Q: What are the starting sequences, and how does the design sit?

A: The target is a DUF1573 domain-containing protein from Bacteroidota, possibly a single domain of it: MTPNSPISTGEGDAPVTPVGPTTNMTFDEMTFDFGTVNDGEKVRHAYKFKNTGNEPLIISNATGSCGCTVPQWPQDPIAPGATGEIMVEFDSKNKPGRQTKTVTITANTNPVTTRLTITGEVAGGAAVQ

The starting binder is a nanobody: QVQLQESGGGLVQAGGSLRLSCAASGRTDGIILMAWFRQTPGKEREFVAAISLRSGITLYADSVKGRLTISRGNAKNTVSLQMNVLKPDDTAVYYCAAYDFRGNNITRYWGQGTQVTVSS

Modelled complex:
């Protein structure tokens, strides 16, 4: 057993199993379908999770697949058994049609990345008559 | 490297109090979180409490909430665990931990542990 091993994000082709103090971040749902919104509407959704492991959960980063998809995540550690949320905002401006966007979360978990999905239909903007 | 030194363990009667201390030394500039874990024979170490050195936010296991208080000590990179209304079930080796965070890399260091024994 290597008690003081670092946790690092992997490089290369395959998911990397982290070494070091890991825990589990369990989401209620990882995909949110916003149905249909009009072009220009902003969609906000909270992805709720629980730290189901035995270590403090530390989220080091979260990034959207595009600038139109912006996550907010807890900056402080989350105790074993405690809950938190990732707030995601999707801006539908100039994005008509079926949209599927992701948020990639980096944390002391196995695997080190977790992906959330926001999806739905953006109705084309109505021409101002 | 980071070295952790615990102190303050001992024998105490049920209902009593004890104060543990932990000091970090060495390359401490990346430590963002210090914590206490405890371990009884035959069981895995379990989380007790933590404090963020950045924000001061404290975290507690449900089993100790309201009885144990983690705080920063007066010295740099020192934390204390005030243990009140102690129960025989609190008997364990208590380990200090420090979480060193550099970019996306998190390293945890352990102290050698200090025994707490609560007599009925």
């Amino acid at each position: 057993m290597t008690p003081n091993s670092p946790i690092s994000t992997g490089e290369g082709d395959a998911p990397v199993t982290p070494v070091g103090p890991t825990t589990n971040m369990t989401f209620d749902e990882m995909t949110f379908d916003f149905g249909t919104v009009n072009d220009g509407e902003k969609v906000r959704h909270a992805y709720k999770f629980k730290n189901t492991g035995n270590e403090p959960l530390i989220i080091s980063n979260a990034t959207g697949s595009c600038g139109c998809t912006v996550p907010q995540w807890p900056q402080d550690p989350i105790a074993p058994g405690a809950t938190g949320e990732i707030m995601v905002e999707f801006d539908s401006k100039n994005k008509p049609g079926r949209q599927t966007k992701t948020v990639t979360i980096t944390a002391n978990t196995n695997p080190v990345t977790t992906r959330l999905t926001i999806t739905g239909e953006v109705a084309g903007g109505a021409a101002v008559q | 490297q980071v070295q952790l030194q615990e102190s303050g363990g001992g024998l105490v009667q049920a209902g009593g109090s004890l104060r543990l201390s932990c000091a970090a030394s060495g390359r401490t500039d990346g430590i963002i979180l210090m914590a206490w874990f405890r371990q009884t024979p035959g069981k895995e170490r379990e989380f007790v409490a933590a404090i963020s050195l950045r924000s001061g936010i404290t975290l507690y296991a449900d089993s100790v909430k309201g009885r144990l208080t983690i705080s920063r000590g007066n010295a740099k990179n020192t934390v204390s665990l005030q243990m009140n209304v102690l129960k025989p079930d609190d008997t364990a080796v208590y380990y200090c931990a420090a979480y060193d965070f550099r970019g996306n890399n998190i390293t945890r260091y352990w102290g050698q542990g200090t025994q707490v024994t609560v007599s009925s």

Numbering is sequential along each chain, not by an antibody scheme. Every structure and outcome here is a computed prediction rather than a laboratory finding.

The nanobody lies mostly against target loops. Its CDR1 Leu33 and framework Phe47 cover target Pro56, while CDR2 Ser55, Ile57 and Leu59 follow the loop holding target Asp76, Pro77 and Ala79. In CDR3, Tyr99 and Arg108 converge on target Glu55, and Phe101, Asn104 and Ile106 meet target Ile58, Ser60 and Asn108.

Q: What does p.Leu33Trp do in CDR1?

A: It is strongly disfavored by the calculation. Leu33 rests against target Pro56 and Pro77, whereas with tryptophan no reliable binding arrangement emerges. The indole is probably too bulky for the space beside these rigid prolines.

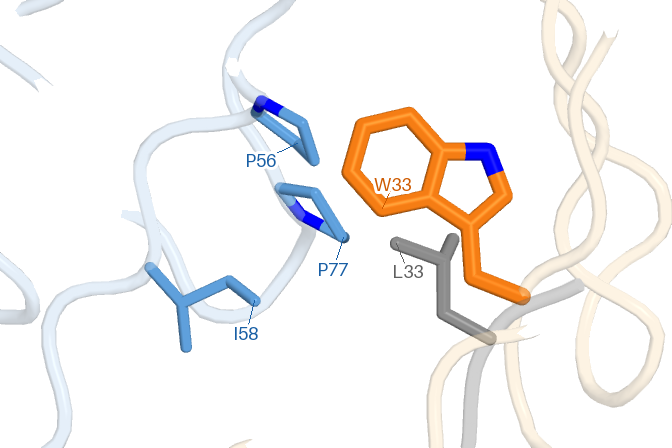
The p.Leu33Trp mutation near target Pro56, Ile58 and Pro77, with the old side chain gray, the new one orange and target residues blue. The close-ups each come from a single predicted structure, whose polar contacts are dashed; only those that persist from model to model count as bonds in the text.

Q: And p.Arg54Ala, in CDR2?

A: Predicted affinity falls. Neither arginine nor alanine keeps a consistent contact with the target, yet the nanobody changes position. The contacts leave this loss unexplained.

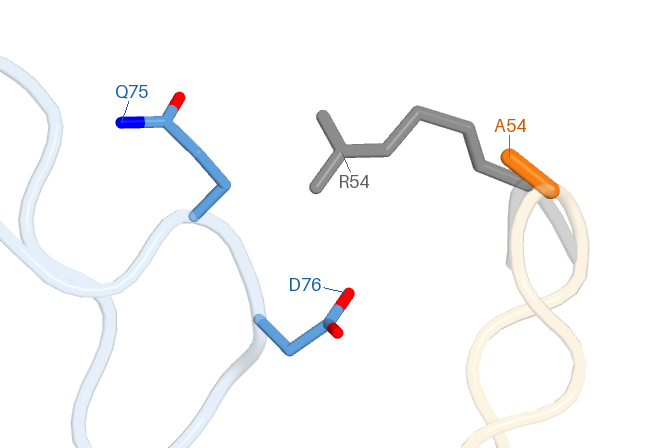
The p.Arg54Ala mutation with target Gln75 and Asp76.

Q: How does p.Arg108Ser fare in CDR3?

A: It is predicted to be beneficial and becomes the working design. Arg108 lies against target Pro21 and forms a salt bridge with Glu55; Ser108 instead makes a backbone-to-backbone hydrogen bond with target Val19. As the nanobody resettles, its Arg45 pairs with Glu55, Leu33 reaches target Ile58 and Ile106 reaches target Ala107, though Tyr99 leaves Pro21. The smaller side chain may let the backbones approach while another arginine balances the charge.

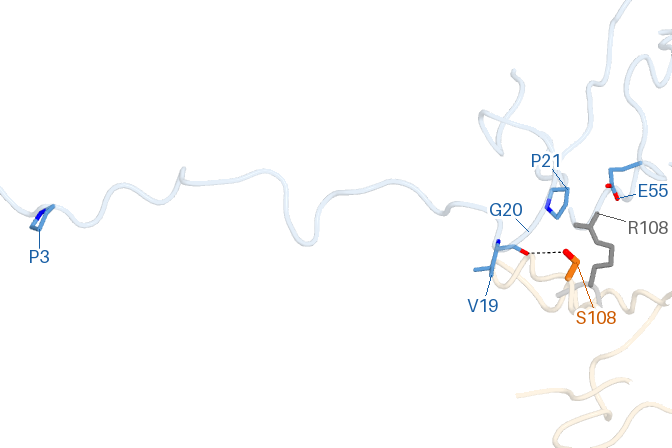
The p.Arg108Ser mutation with target Val19, Gly20, Pro21 and Glu55.

Q: What happens with p.Leu59Arg in CDR2?

A: The modelled interface deteriorates sharply. Leu59 covers target Pro77 and Ala79, but arginine keeps only Ala79. The binder moves, picking up contacts at target Pro21 and Ala79 while its Ser108 loses the bond to Val19 and its Tyr99 leaves Ile58. A long, charged side chain seems poorly suited to this nonpolar patch.

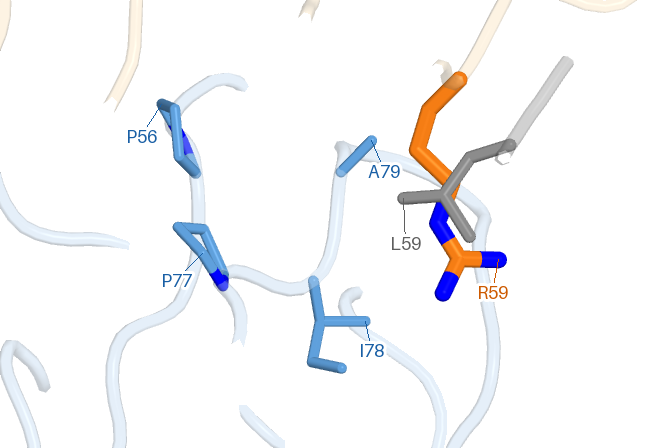
The p.Leu59Arg mutation with target Pro56, Pro77, Ile78 and Ala79.

Q: What about p.Ile57Lys in the same loop?

A: This is a predicted loss. Both side chains lie against target Asp76, and lysine forms no salt bridge despite its opposite charge. Flexible lysine may fit less snugly than isoleucine, though the contacts do not settle the cause.

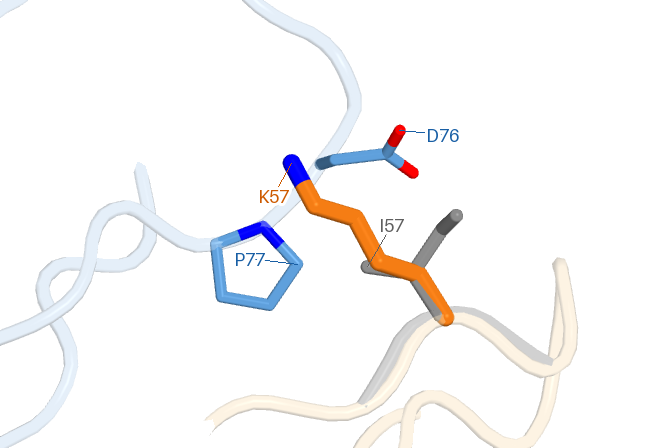
The p.Ile57Lys mutation with target Asp76 and Pro77, the old binder laid onto the new pose.

Q: How is p.Phe101Ile, in CDR3, predicted to behave?

A: Predicted affinity rises, and the mutation joins p.Arg108Ser in the working design. Phenylalanine presses against target Ile58 and Ser60, which isoleucine only grazes. Meanwhile binder Ile32 reaches Ile58, and binder Asn104 gains a backbone hydrogen bond to Ser60 and contact with target Asn61. Removing the ring may give these neighbors room to settle.

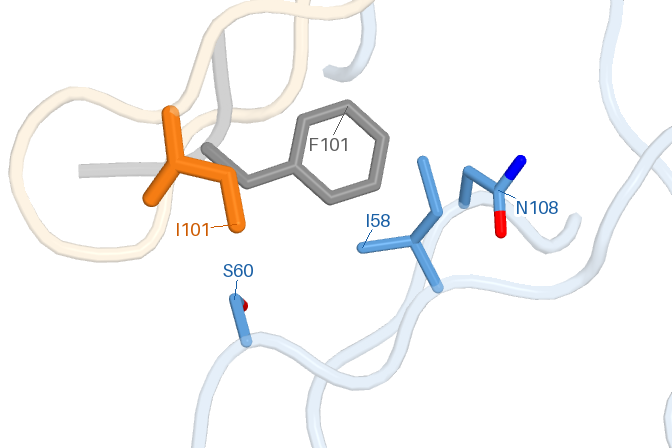
The p.Phe101Ile mutation with target Ile58, Ser60 and Asn108.

Q: What is the effect of p.Leu59Ser?

A: A large predicted loss follows. Serine gives up leucine's contact with target Pro77 and only brushes Ala79, and binder Ile32 leaves Ile58. Binder Phe47 reaches Ala79 and Ser108 gains a hydrogen bond to the target Val19 backbone, apparently without compensating. Like arginine, serine fails to cover Pro77, suggesting that hydrophobic coverage there matters.

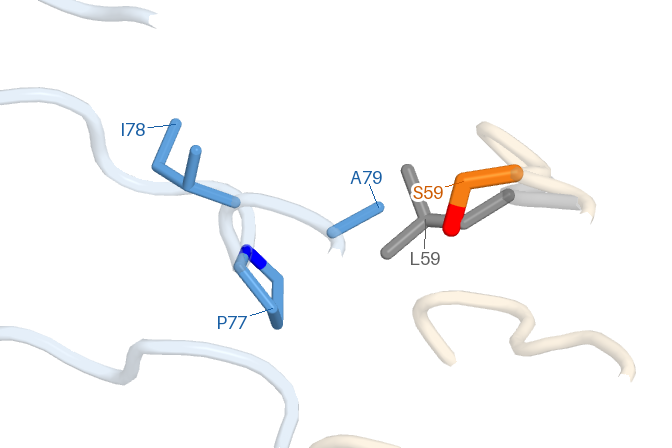
The p.Leu59Ser mutation with target Pro77, Ile78 and Ala79.

Q: And p.Ile32Val, in CDR1?

A: It is predicted to be neutral, so Ile32 stays. Valine, one carbon shorter, has no lasting hold on target Ile58 as isoleucine does. That particular contact appears dispensable.

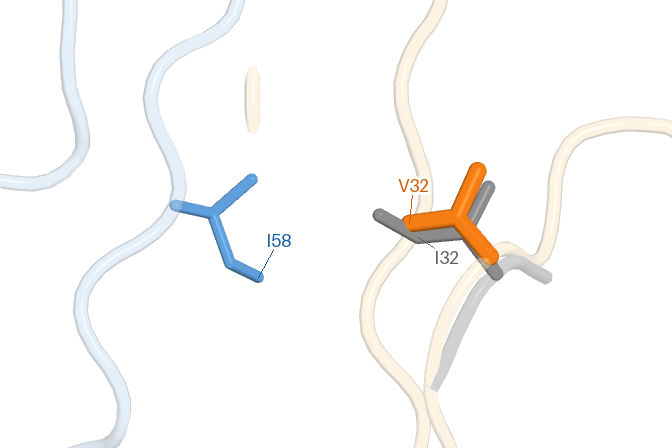
The p.Ile32Val mutation with target Ile58.

Q: What comes of p.Leu59Ile?

A: Predicted affinity is essentially unchanged, and the working design keeps leucine. Isoleucine covers the same target residues, Pro77 and Ala79. Together with the arginine and serine results, this suggests that the patch needs a medium-sized hydrophobic group, with either branching pattern.

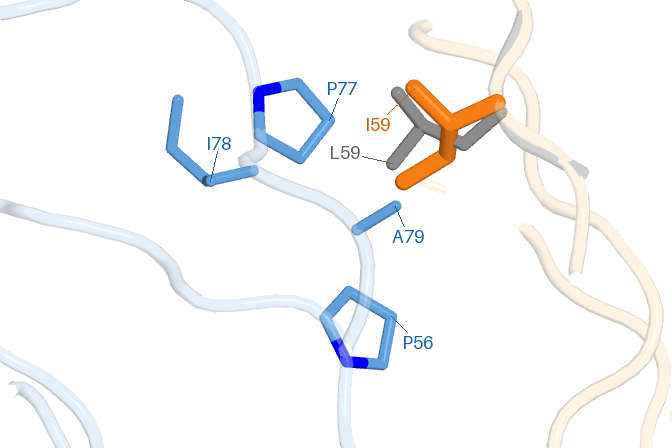
The p.Leu59Ile mutation with target Pro56, Pro77, Ile78 and Ala79, the old binder laid onto the new pose.

Q: How does the calculation treat p.Ile106Val in CDR3?

A: It is neither favored nor disfavored, and Ile106 is retained. Valine preserves the backbone hydrogen bond with target Val19 and the packing against target Ile58 and Asn108, but no longer reaches Ser60 or Ala107. Those strand contacts seem to add little.

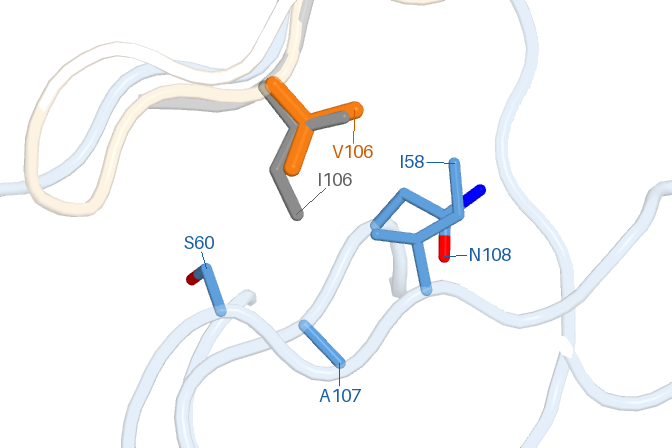
The p.Ile106Val mutation with target Ile58, Ser60, Ala107 and Asn108.

Q: What does p.Thr107Ser do, next door?

A: The modelled interface improves, and this mutation is carried forward too. Threonine simply rests against target Val19, while serine also hydrogen bonds to its backbone. Binder Asn105 now bonds to the target Val16 backbone and touches Pro18, and binder Tyr109 meets Val19. Dropping the methyl group probably lets the hydroxyl find its partner and CDR3 lie closer to this loop.

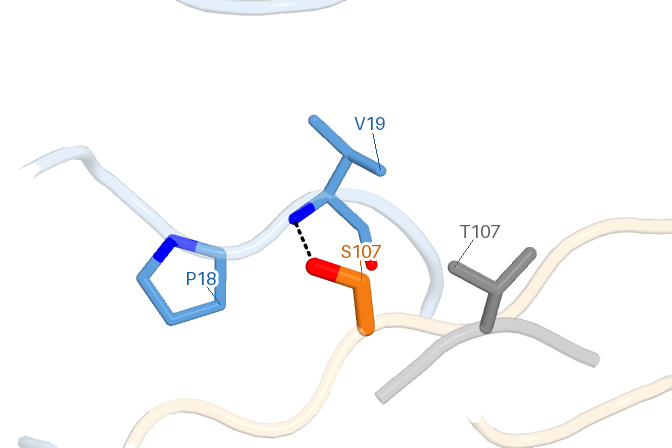
The p.Thr107Ser mutation with target Pro18 and Val19.

Q: What about p.Ser55Asn, in CDR2?

A: There is no clear predicted gain or loss, and serine stays. Both residues hydrogen bond to target Asp76, so a hydroxyl and an amide appear to serve that carboxylate about equally.

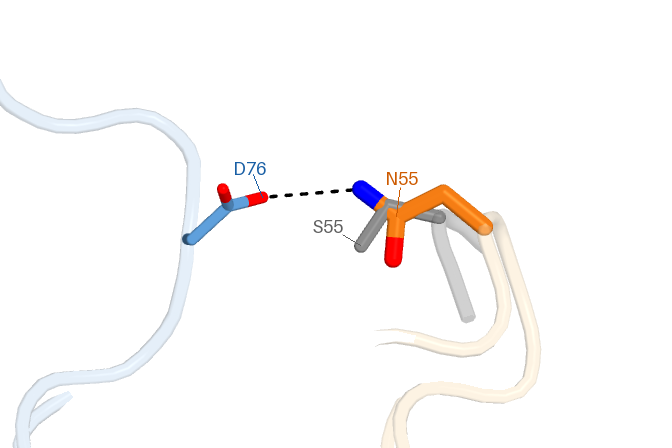
The p.Ser55Asn mutation with target Asp76.

Q: And p.Tyr99Phe, in CDR3?

A: Predicted affinity falls steeply. Tyr99 hydrogen bonds to target Glu55 and lies against Pro56 and Ile58; phenylalanine retains only Ile58. Binder Asn104 also loses target Thr106, and binder Asn105 loses Val16 and Pro18. Since only a hydroxyl is removed, its bond to Glu55 likely helps position both the ring and the loop beyond it.

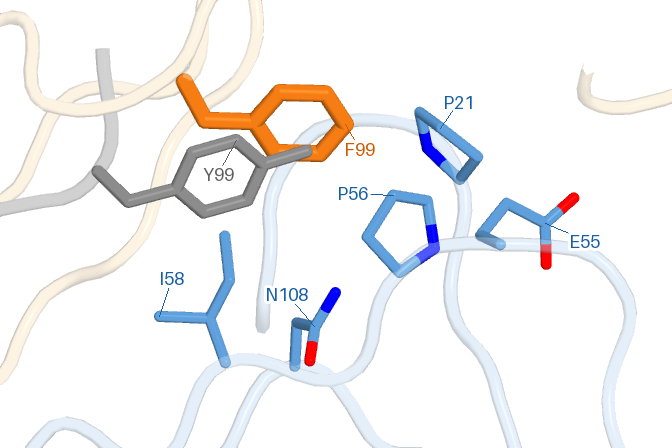
The p.Tyr99Phe mutation with target Pro21, Glu55, Pro56, Ile58 and Asn108.

Q: How does p.Ile32Ala turn out?

A: It is disfavored by the calculation. Alanine loses target Ile58, and although binder Ile101 picks it up, CDR3 loses its Asn105 bond to target Val16 and its Ser107 bond and Tyr109 contact with Val19. Valine also gives up Ile58, at no clear cost, so the likelier explanation is that some bulk at position 32 supports CDR3.

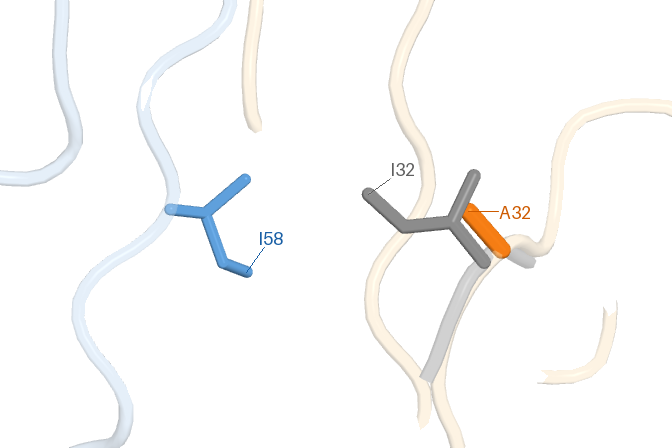
The p.Ile32Ala mutation with target Ile58.

Q: What is predicted for p.Leu33Phe?

A: The mutation is predicted to be severely deleterious. Leucine touches target Pro56, Ile58 and Pro77, while phenylalanine trades Pro56 for Asp76. The binder repositions and, despite new contacts elsewhere, loses the bond from its Tyr99 to target Glu55. As with tryptophan, an aromatic ring seems too large here.

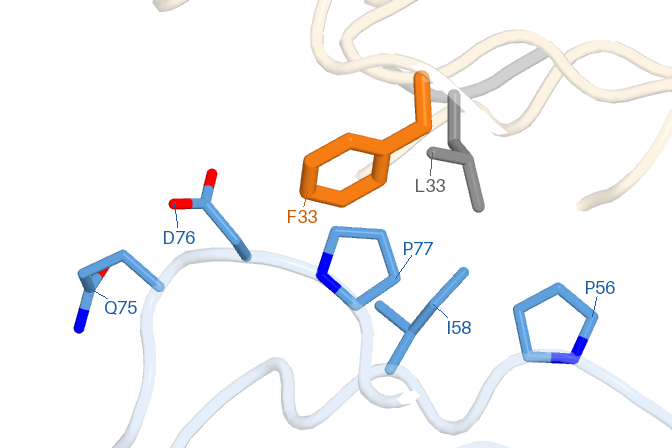
The p.Leu33Phe mutation with target Pro56, Ile58, Gln75, Asp76 and Pro77.

Q: What does p.Ser107Trp give?

A: A large predicted loss. Serine nestles against target Val19 and bonds to its backbone, but the tryptophan design has no dependable placement on the target. Since even threonine fares less well than serine, space here is probably tight.

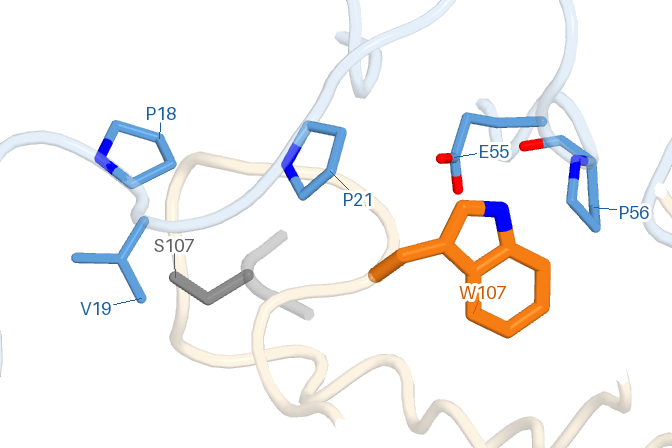
The p.Ser107Trp mutation with target Pro18, Val19, Pro21, Glu55 and Pro56, the variant laid onto the earlier design's pose.

Q: And p.Ile106Phe?

A: The modelled interface deteriorates. Phenylalanine keeps isoleucine's contacts with target Ile58, Ser60, Ala107 and Asn108, and adds target Thr106. However, binder Asn104 loses its Ser60 bond and Asn61 contact, and binder Asn105 its bond to Val16. With the smaller valine tolerated, the ring probably crowds neighboring residues out of place.

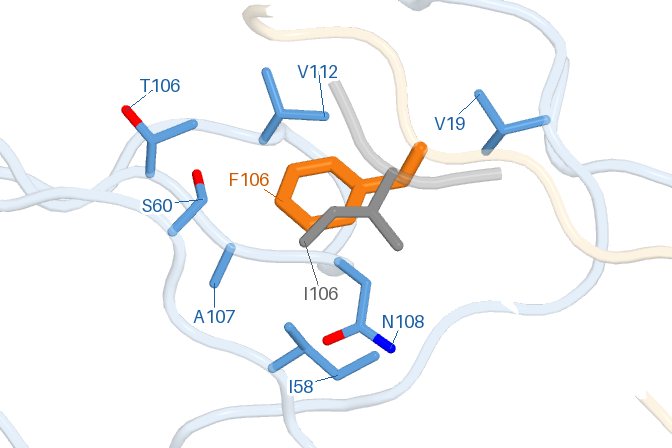
The p.Ile106Phe mutation with target Ile58, Ser60, Thr106, Ala107 and Asn108.

Q: How does p.Asn105Trp fare in CDR3?

A: Predicted affinity holds about level, and asparagine is kept. Tryptophan gives up the hydrogen bond to the target Val16 backbone, stays against Pro18, and reaches target Thr106 and Val112. The added packing may offset the lost bond at a site with room to spare.

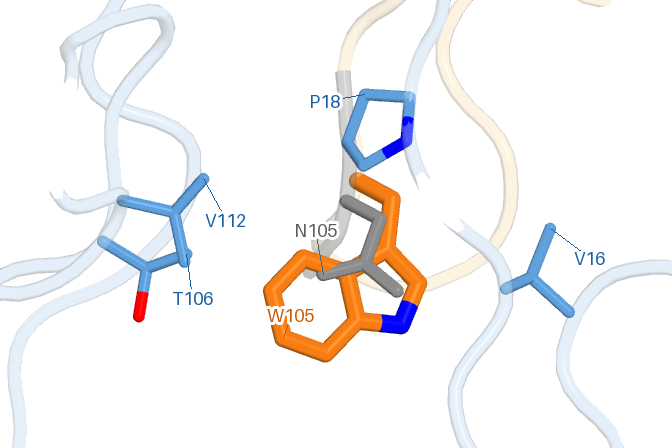
The p.Asn105Trp mutation with target Val16, Pro18, Thr106 and Val112.

Q: Which design is best overall?

A: The one combining p.Phe101Ile, p.Thr107Ser and p.Arg108Ser, all in CDR3. It shows a large predicted gain over the start, and its interface is modelled with confidence. Its sequence is: QVQLQESGGGLVQAGGSLRLSCAASGRTDGIILMAWFRQTPGKEREFVAAISLRSGITLYADSVKGRLTISRGNAKNTVSLQMNVLKPDDTAVYYCAAYDIRGNNISSYWGQGTQVTVSS

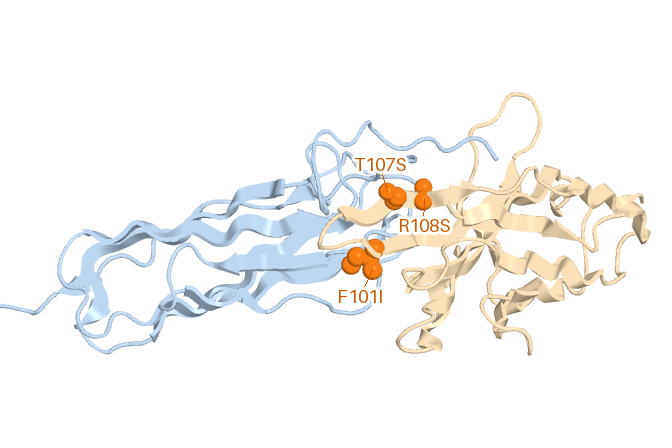
The whole final complex, with the target pale blue, the binder pale orange and side chains that differ from the start as orange spheres.

Q: What does this target want from a binder?

A: The predictions favor medium-sized aliphatic side chains on its nonpolar loop surface: leucine at binder position 33 against target Pro56, Ile58 and Pro77, and leucine or isoleucine at 59 over Pro77 and Ala79. They also favor binder Tyr99, with its hydroxyl reaching target Glu55, and serines at binder 107 and 108, where CDR3 hydrogen bonds to the Val19 backbone.

Around target Ile58, isoleucine is preferred to phenylalanine at binder 101, and isoleucine or valine suits binder 32 and 106. Binder 55 accepts serine or asparagine as a partner for target Asp76, and binder 105 accepts asparagine or tryptophan.

The calculation disfavors aromatic rings at binder 33, 106 and 107, arginine or serine at 59, phenylalanine at 99, lysine at 57, and alanine at 32 or 54. Overall, it favors modest side chains that let CDR3 lie close to the target while preserving the proline packing and the tyrosine bond to Glu55.